Substitutions in an antibody Fv against a Leptonema illini STAS domain

The binder covers a patch of helices and adjoining loops on the sulfate transporter/antisigma-factor antagonist STAS protein from Leptonema illini, a surface that mixes hydrophobic side chains with acidic and basic ones. All structures and binding effects described here come from prediction rather than measurement.

Target: MTDLFSVEIQNIAQRPVLRMAGELTAEGESRLTAAFESLIQASPEQVVFDFSEVKYINSGGISILLNLISRSRFEGKKILFAGLTRHLRKVVEIVGMDEFVQIVDRLD

Starting Fv: VH: QVQLQQPGTELVKPGASVKLSCKASGYTVLGPKLHWVKQRPGQGLEWIGHINIITGGTNYNEKFKRMATLTVDKSSSTAYMQLSSLTSEDSAVYYCARYGLVDQEIVAYWGQGTSVTVSS VL: EIQMTQTTSSLSASLGDRVTISCRASQDIEYMLNWYQQKPDGTVKLLIYYASSLASGVPSRFSGSGSGTDYSLTISNLEQEDIATYFCQQDDKKPETFGGGTKLEIK

The predicted pose of the binder on its target:
């Protein structure tokens, strides 16, 4: 399962973005949290999560995202989710994340 | 087993108000948004709005904003919809509904509905 | 707001038949289309979300399809329990809106 989840920081439209891929579960917590901590050190105006290569999120992945949303809000940062599949957009809306983040189709 | 509990019937006079309740029971993962839907006999379904039962945040269909008020009692996890200044056009069944996840699959839970009758 | 139209208000079919129910949106809704079943006793159940995904616990004889403004629900191998009214609903834009319903009767 070593290649099921990956994350890297990329600059897209002149802002640092957490670009994720694969399946976001509890096993991805260390990788995603470490990338988030690196990104927040740059003190961006907003925290940007790119889901364009994420196919699956389970309850563990939801918990990680909720924690990072909470941490972003504590830092006074706006939060952007981009590239969600339509199924994952529905999941995000059902769990209520859409009340705390801006959702867009693509980063451009 | 998840159930959204609603009272079955409310009889109301024209011009009065009524407060409808919806309470979840059972154990499952439920999303925090609770929706309200109106169904008049012989007509389709109309979305009234939703309330986030954790935050209290609301979103209303403008058609209903002047007569419907959504609230929540967080201690009992009971949602309420108050309907004001009722007319015969407001006679309908009123449903509450919530989405949930079962094994990462989406499910919707609907109450049995409250039948509101507005008559003199 | 987005108008949802189910032009067929009722259908009659026989047990074992395949039935298709149509739903049209007044604008592109990007697959944000759900199907609900309302039994005669008023019980409502989500069948399909996101145009074609089965909701939890829904038999595979139900399927959804479509894109843009035109969507459909197909019920294969009709069973007695499928007597119901079927509603489409868009949740792309607020307010969420429903079609007028299609009542399915079995001969």
């Amino acid at each position: 399962m070593t290649d099921l989840f990956s994350v890297e920081i990329q600059n897209i439209a002149q802002r640092p973005v957490l670009r994720m891929a694969g399946e976001l579960t509890a096993e991805g917590e260390s990788r995603l949290t470490a990338a988030f901590e690196s990104l927040i050190q740059a003190s961006p105006e907003q925290v940007v999560f790119d889901f364009s290569e994420v196919k699956y999120i389970n309850s563990g992945g939801i918990s990680i995202l909720l924690n990072l949303i909470s941490r972003s809000r504590f830092e006074g940062k706006k939060i952007l989710f981009a590239g969600l599949t339509r199924h994952l957009r529905k999941v995000v809306e059902i769990v209520g994340m859409d009340e705390f983040v801006q959702i867009v189709d693509r980063l451009d | 087993q998840v159930q959204l509990q609603q009272p079955g019937t409310e009889l109301v006079k024209p011009g009065a108000s009524v407060k409808l309740s919806c309470k979840a029971s059972g154990y499952t993962v439920l999303g925090p948004k609770l929706h309200w839907v109106k169904q008049r006999p012989g007509q389709g379904l109309e979305w009234i709005g939703h309330i986030n039962i954790i935050t209290g945040g609301t979103n209303y269909n403008e058609k209903f904003k002047r007569m419907a008020t959504l609230t929540v009692d967080k201690s009992s996890s009971t949602a309420y919809m108050q309907l004001s200044s009722l007319t015969s056009e407001d006679s309908a069944v009123y449903y509450c509904a919530r989405y949930g996840l079962v094994d990462q699959e989406i499910v919707a839970y609907w109450g049995q509905g409250t039948s509101v009758t507005v008559s003199s | 707001e987005i108008q949802m139209t189910q032009t067929t208000s009722s259908l009659s079919a026989s047990l074992g038949d395949r039935v298709t129910i149509s739903c049209r949106a007044s604008q592109d809704i990007e697959y944000m289309l759900n199907w609900y079943q309302q039994k005669p006793d008023g019980t409502v159940k989500l069948l399909i979300y996101y145009a074609s995904s089965l909701a939890s616990g829904v038999p595979s004889r139900f399927s959804g399809s479509g894109s843009g403004t035109d969507y459909s629900l197909t019920i294969s191998n009709l069973e007695q329990e499928d007597i119901a009214t079927y509603f489409c609903q868009q949740d792309d834009k607020k307010p969420e809106t429903f079609g007028g319903g299609t009542k399915l009767e079995i001969k």

Binder residues carry a VH or VL prefix, and unprefixed residues belong to the target. Numbering is sequential along each chain. Each design is built on and compared with the template, meaning the best design so far.

1. Mutant VH G31Q has sharply diminished predicted binding. The CDR-H1 glycine only grazes I94, and with glutamine there the model finds no reliable pose. A polar amide may suit this hydrophobic spot poorly, but there are no new contacts to check that against.

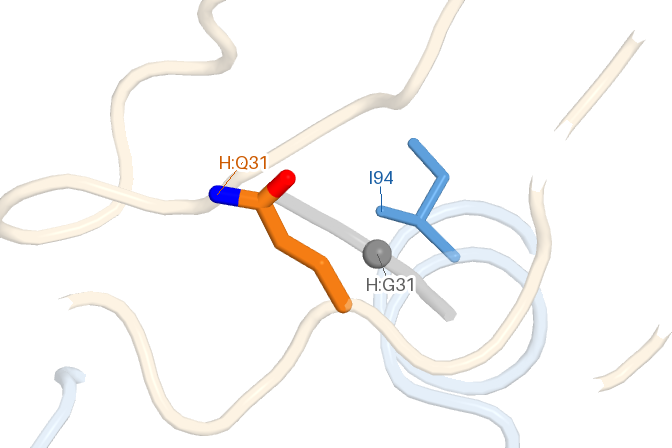
VH G31Q near I94, with the old side chain in gray, the new one in orange and target residues in blue. These views use one predicted model apiece and draw its polar contacts as dashes; the text counts only contacts that most of the models share.

2. Binding is modelled for VH Q104Y, which neither helps nor hurts. The CDR-H3 glutamine hydrogen bonds to Y56 and lies against Y56 and N58. Tyrosine instead contacts Y56, I57, H87 and L88, with a backbone hydrogen bond to H87. The broader contact may be offset by losing the Y56 bond, the VH T55 bond to E99 and the VL E30 salt bridge to R86.

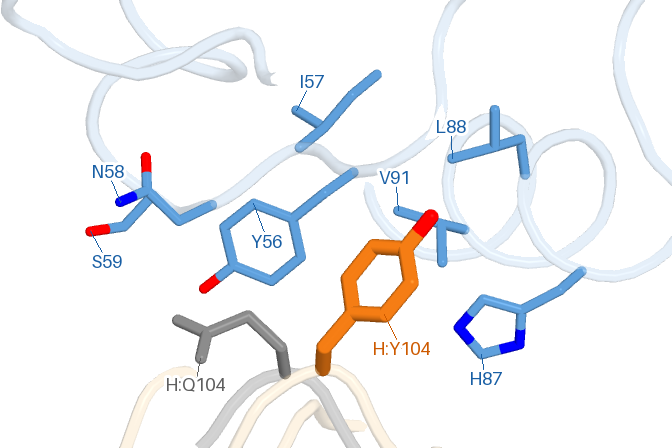
VH Q104Y among Y56, I57, N58, H87 and L88.

3. The predicted interaction of the VH G31F, VL E30W, VL Y31D variant keeps roughly the template's strength. VH F31 reaches I94 and V95, so a large residue can fit here. In CDR-L1, VL W30 trades the R86 salt bridge for a backbone hydrogen bond, while VL D31 adds a salt bridge where tyrosine only packed. The individual effects cannot be separated.

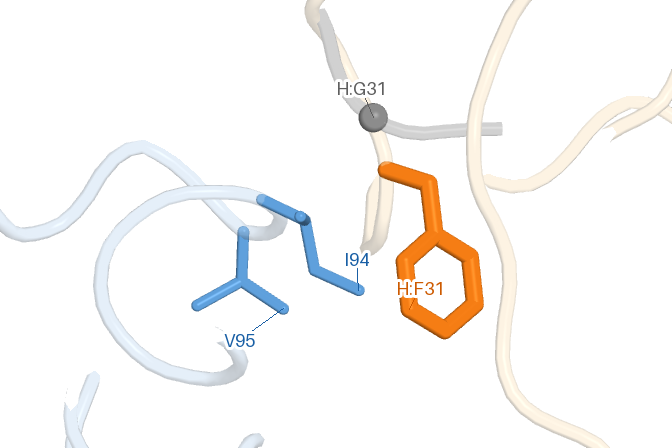
VH G31F beside I94 and V95.

4. Following VL E30Y, the Fv is predicted to bind more strongly, and this becomes the template. Glutamate both rests against R86 and pairs with its charge, whereas tyrosine keeps only the packing. An aromatic face can sit well against arginine, and may be worth more than a salt bridge that competes with water.

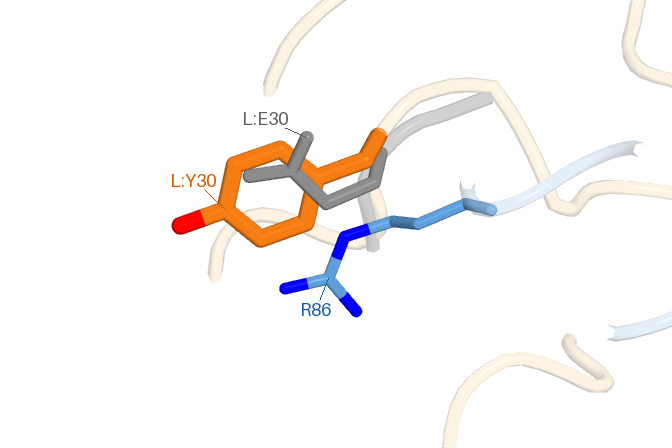
VL E30Y at R86, with the old binder laid onto the new pose.

5. Mutant VH K33Y shows greatly reduced binding in the model. This CDR-H1 lysine hydrogen bonds to the E93 backbone and forms a salt bridge with D98. Tyrosine gives up both to contact G96 and hydrogen bond to E99, and some packing shifts elsewhere. The new contacts apparently cannot replace a positive charge among these acidic residues.

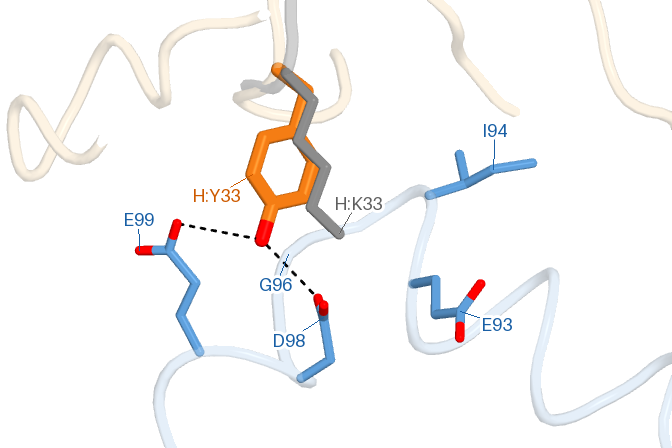
VH K33Y with E93, G96, D98 and E99.

6. Predicted binding is evaluated for VH L101F, which helps and is carried forward. The CDR-H3 leucine merely brushes I62, V91, I94 and V95, while phenylalanine settles against I57, N58, S59, I62 and V91. VH D103 also gains backbone hydrogen bonds with S59, and VH I106 reaches H87. The ring probably fills space that leucine leaves open, helping to seat the loop.

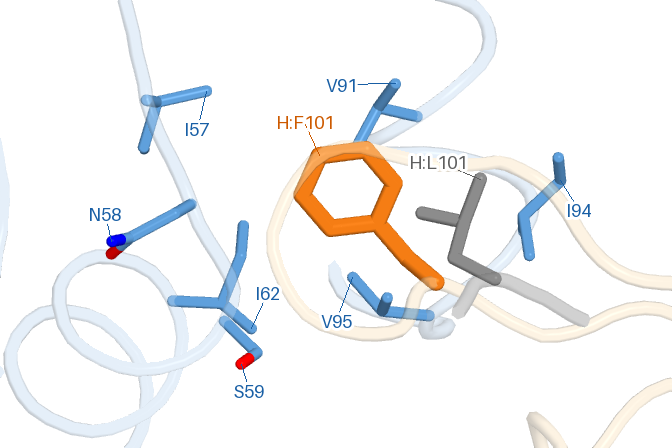
VH L101F among I57, N58, S59, I62 and V91.

7. The VH T28L, VH D103E, VH Q104T variant retains about the template's computed strength. VH position 28 makes no lasting contact either way. VH E103 preserves the S59 bonds, as one might expect when they involve backbone. VH T104 loses the Y56 hydrogen bond but lies against Y56 and N58.

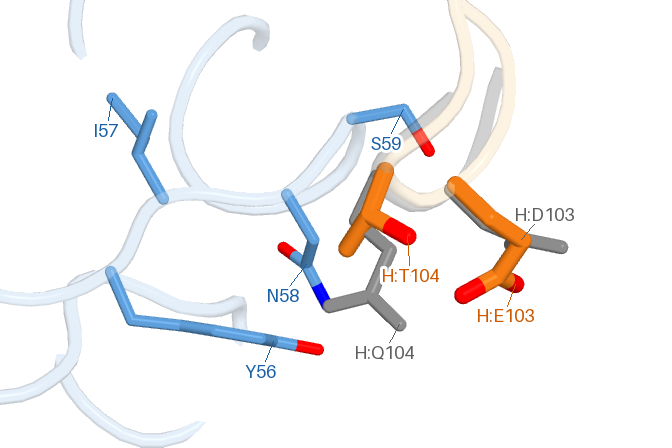
VH Q104T and VH D103E beside Y56, N58 and S59.

8. Following VH N52Y, VH G57N and VH D103N, predicted binding is far weaker, with no dependable pose. In the template, CDR-H2 meets E99 through a hydrogen bond from VH N52 and a glancing touch from VH G57, while VH D103 holds S59. Crowding around E99 is plausible, but no single substitution can be blamed.

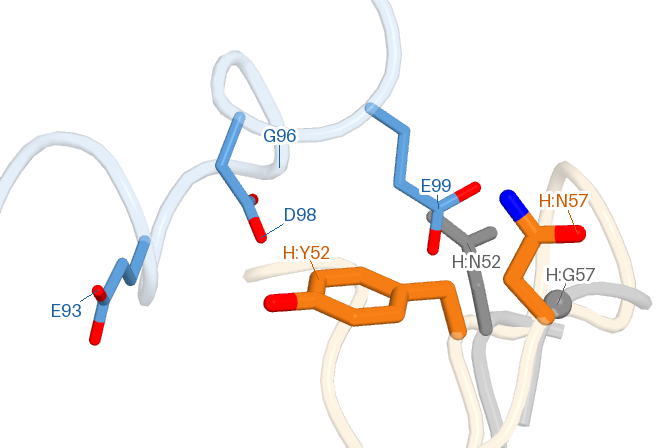
VH N52Y and VH G57N near D98 and E99, with the variant laid onto the earlier pose.

9. Mutant VH Q104D largely preserves predicted binding. Aspartate keeps the hydrogen bond to Y56 and shifts its packing from Y56 to N58, while VH I106 loses H87. A shorter, charged side chain seems able to do much the same job as glutamine.

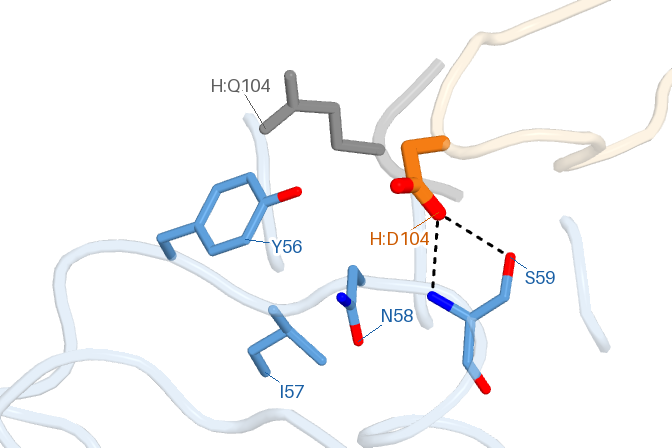
VH Q104D beside Y56 and N58.

10. Binding is computed for VH G57Y, which makes little difference. Tyrosine lies against E99, which glycine hardly reaches. There is room for bulk at this CDR-H2 position, but covering more of a charged side chain brings no evident benefit.

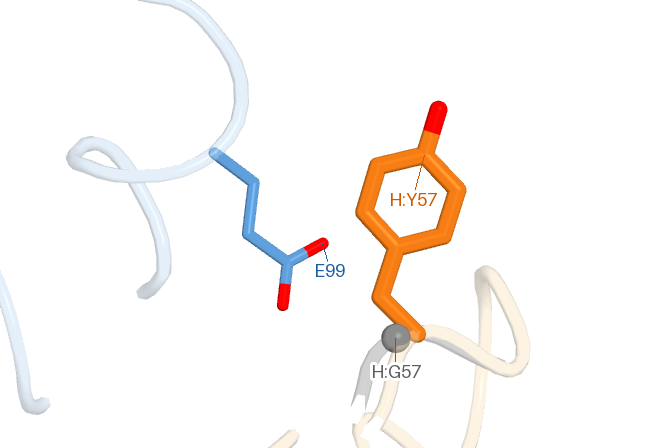
VH G57Y next to E99.

11. The modelled interaction of the VH F101V variant loses strength against the template. Valine contacts V91, I94 and V95 but gives up I57, N58, S59 and I62. VH D103 rearranges, gaining side-chain contacts but losing its backbone-to-backbone bond with S59, and VH Q104 lets go of Y56. Together with leucine, this suggests the site needs reach as well as hydrophobicity.

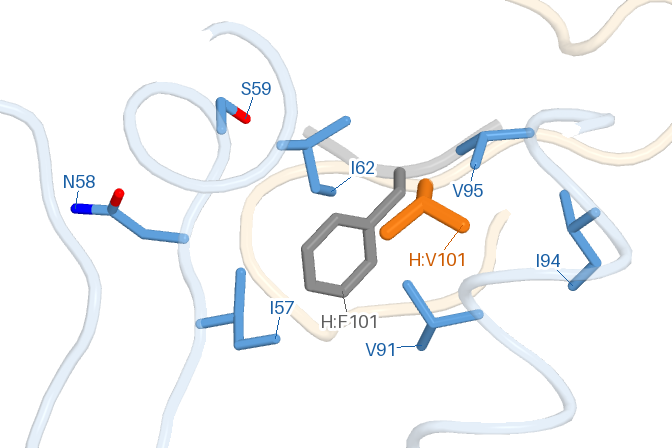
VH F101V among S59, I62, V91, I94 and V95.

12. Following VL Y30T, the Fv is expected to bind more weakly. Threonine still touches R86 and even adds a hydrogen bond, but VH F101 loses S59 and VH I106 loses H87. As with glutamate, a polar link to this arginine appears less useful than the broad tyrosine ring.

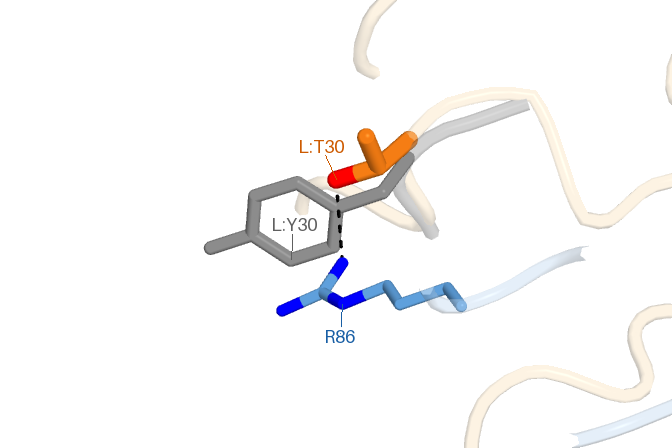
VL Y30T at R86.

13. Mutant VH T55D has severely diminished predicted binding and cannot be placed with confidence. The CDR-H2 threonine hydrogen bonds to E99. Aspartate would replace that donor with a negative charge facing another, so repulsion is the likely cause.

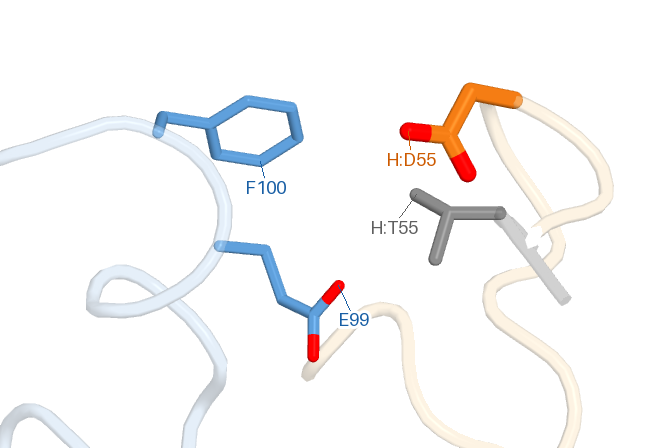
VH T55D near E99 and F100.

14. Modelled binding is assessed for VH G100Q, which neither helps nor hurts noticeably. At this CDR-H3 position, glutamine skims I94 just as glycine does. Elsewhere, VL K94 moves close to the like-charged K90 and VH I106 loses H87, without an obvious overall cost.

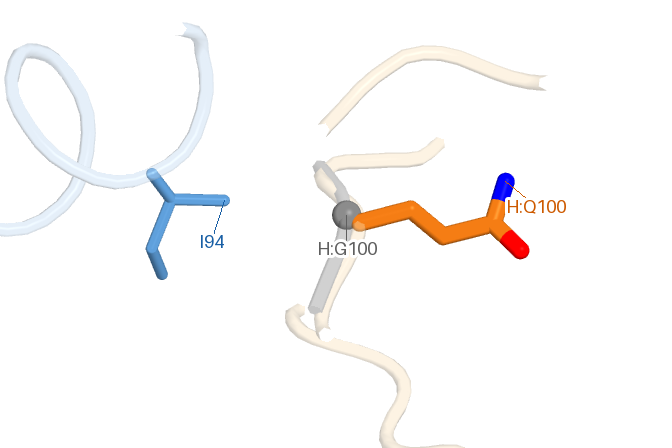
VH G100Q near I94.

15. The predicted interaction of the VH L30H, VH D103E, VH Q104D variant gains strength, making it the new template. VH H30 in CDR-H1 just reaches V95, where leucine has no steady contact. VH E103 keeps the S59 bonds and adds one to N58, and VH D104 keeps the Y56 bond while contacting both Y56 and N58. The fuller network is a plausible cause, but VH Q104D is neutral alone and VH D103E is part of a neutral set in design 7, so the credit stays with the combination.

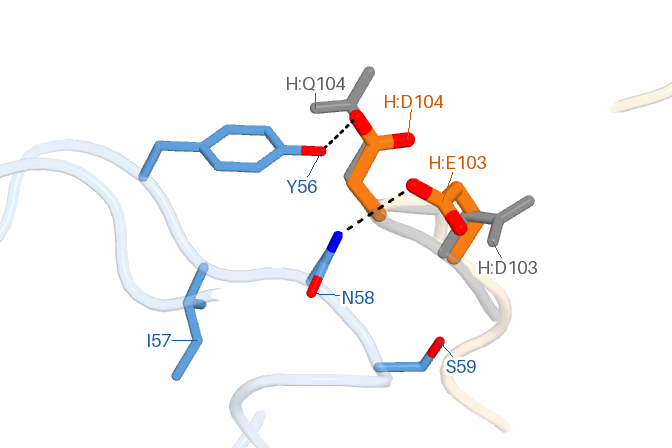
VH Q104D and VH D103E along Y56, I57, N58 and S59.

16. Following VH T55S, VH D104N and VL Y30Q, computed binding is much weaker. VH S55 no longer bonds to E99, and VL Q30 drifts off R86. VH N104 exchanges the Y56 hydrogen bond for bonds to H87 and the I57 backbone. VH E103 also loses its S59 bonds, and VH P32 leaves G96. Several anchors loosen together, so the damage cannot be apportioned.

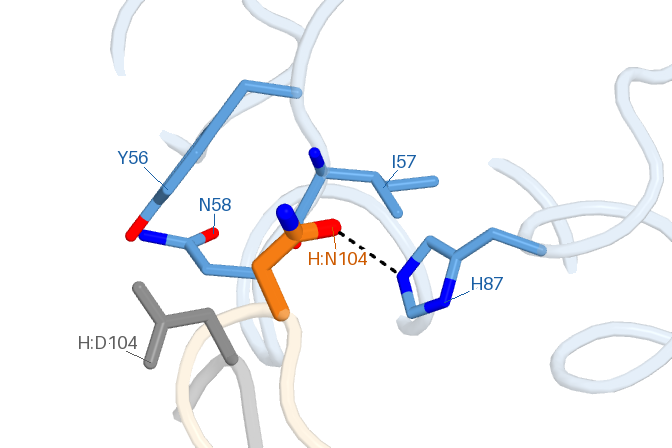
VH D104N with Y56, I57, N58 and H87.

17. Mutant VH K33D, VH E103S, VL Y30Q suffers a steep fall in predicted binding and yields no trustworthy pose. The substitutions reverse the charge facing D98, shorten the side chain that bonds to N58 and remove the ring on R86. The charge reversal is a natural suspect given design 5, though it is not tested alone.

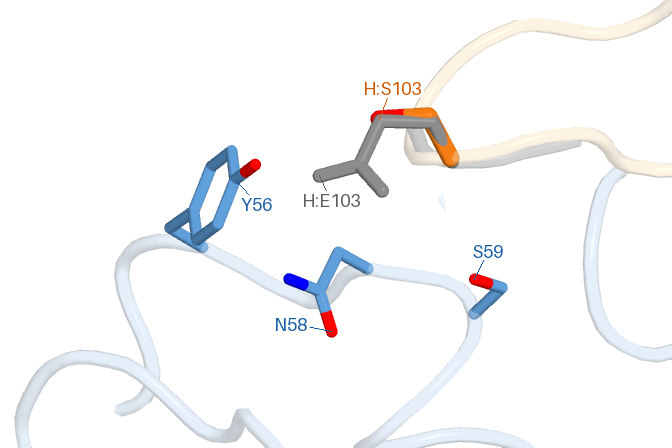
VH E103S beside Y56, N58 and S59.

18. Binding is predicted for VL Y50N, which leaves it about level. The CDR-L2 tyrosine rests on H87, whereas asparagine hydrogen bonds to H87 and K90. VL N34 and VH I106 also pick up K90, but VL M32 loses H87 and K90, and VL Y49 loses H87. The new contacts seem to balance the lost packing.

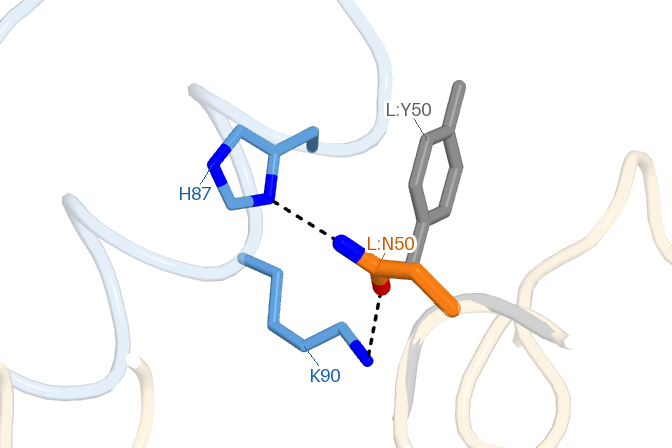
VL Y50N with H87 and K90.

The best overall is design 15, which carries VH L30H, VH L101F, VH D103E, VH Q104D and VL E30Y. It is predicted to bind far better than the starting Fv, with a confidently modelled interface.

Final Fv: VH: QVQLQQPGTELVKPGASVKLSCKASGYTVHGPKLHWVKQRPGQGLEWIGHINIITGGTNYNEKFKRMATLTVDKSSSTAYMQLSSLTSEDSAVYYCARYGFVEDEIVAYWGQGTSVTVSS VL: EIQMTQTTSSLSASLGDRVTISCRASQDIYYMLNWYQQKPDGTVKLLIYYASSLASGVPSRFSGSGSGTDYSLTISNLEQEDIATYFCQQDDKKPETFGGGTKLEIK

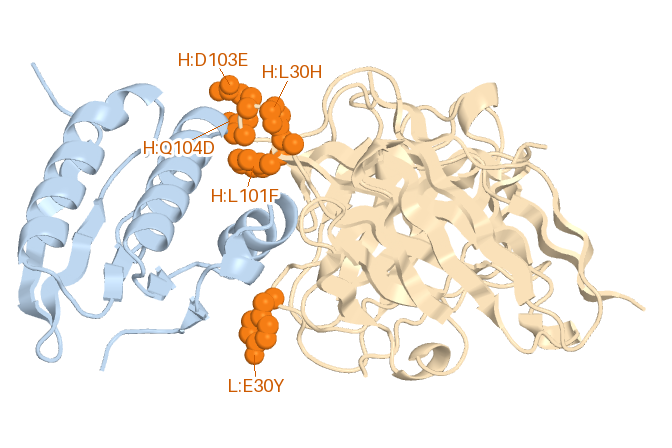
The final complex, with the target in pale blue, the binder in pale orange and side chains that differ from the start as orange spheres.

For this target, the predictions favor a hydrophobic core with polar partners matched to its edges. A large aromatic, VH F101, suits the space by N58, I62 and V91, while VH P32, VH Y99 and VH I106 cover I94 to G96. The loop from Y56 to S59 takes hydrogen bonds from VH E103 and VH D104, though VH position 104 tolerates several side chains.

On the acidic side, the models favor lysine at VH 33 for D98 and the E93 backbone, and neutral donors, VH N52 and VH T55, for E99. On the basic side, they favor tyrosine at VL 30 against R86, with VL D92 pairing with R86 and VL D91 and VL E96 with K90. VL M32, VL Y49 and VL Y50 surround H87, where asparagine at VL 50 does about as well.

The predictions argue against removing the VH K33 charge, placing an acid opposite E99, putting glutamine at VH 31, or shrinking the rings at VH 101 and VL 30. An added hydrogen bond or extra bulk is not, by itself, a reason to expect tighter binding.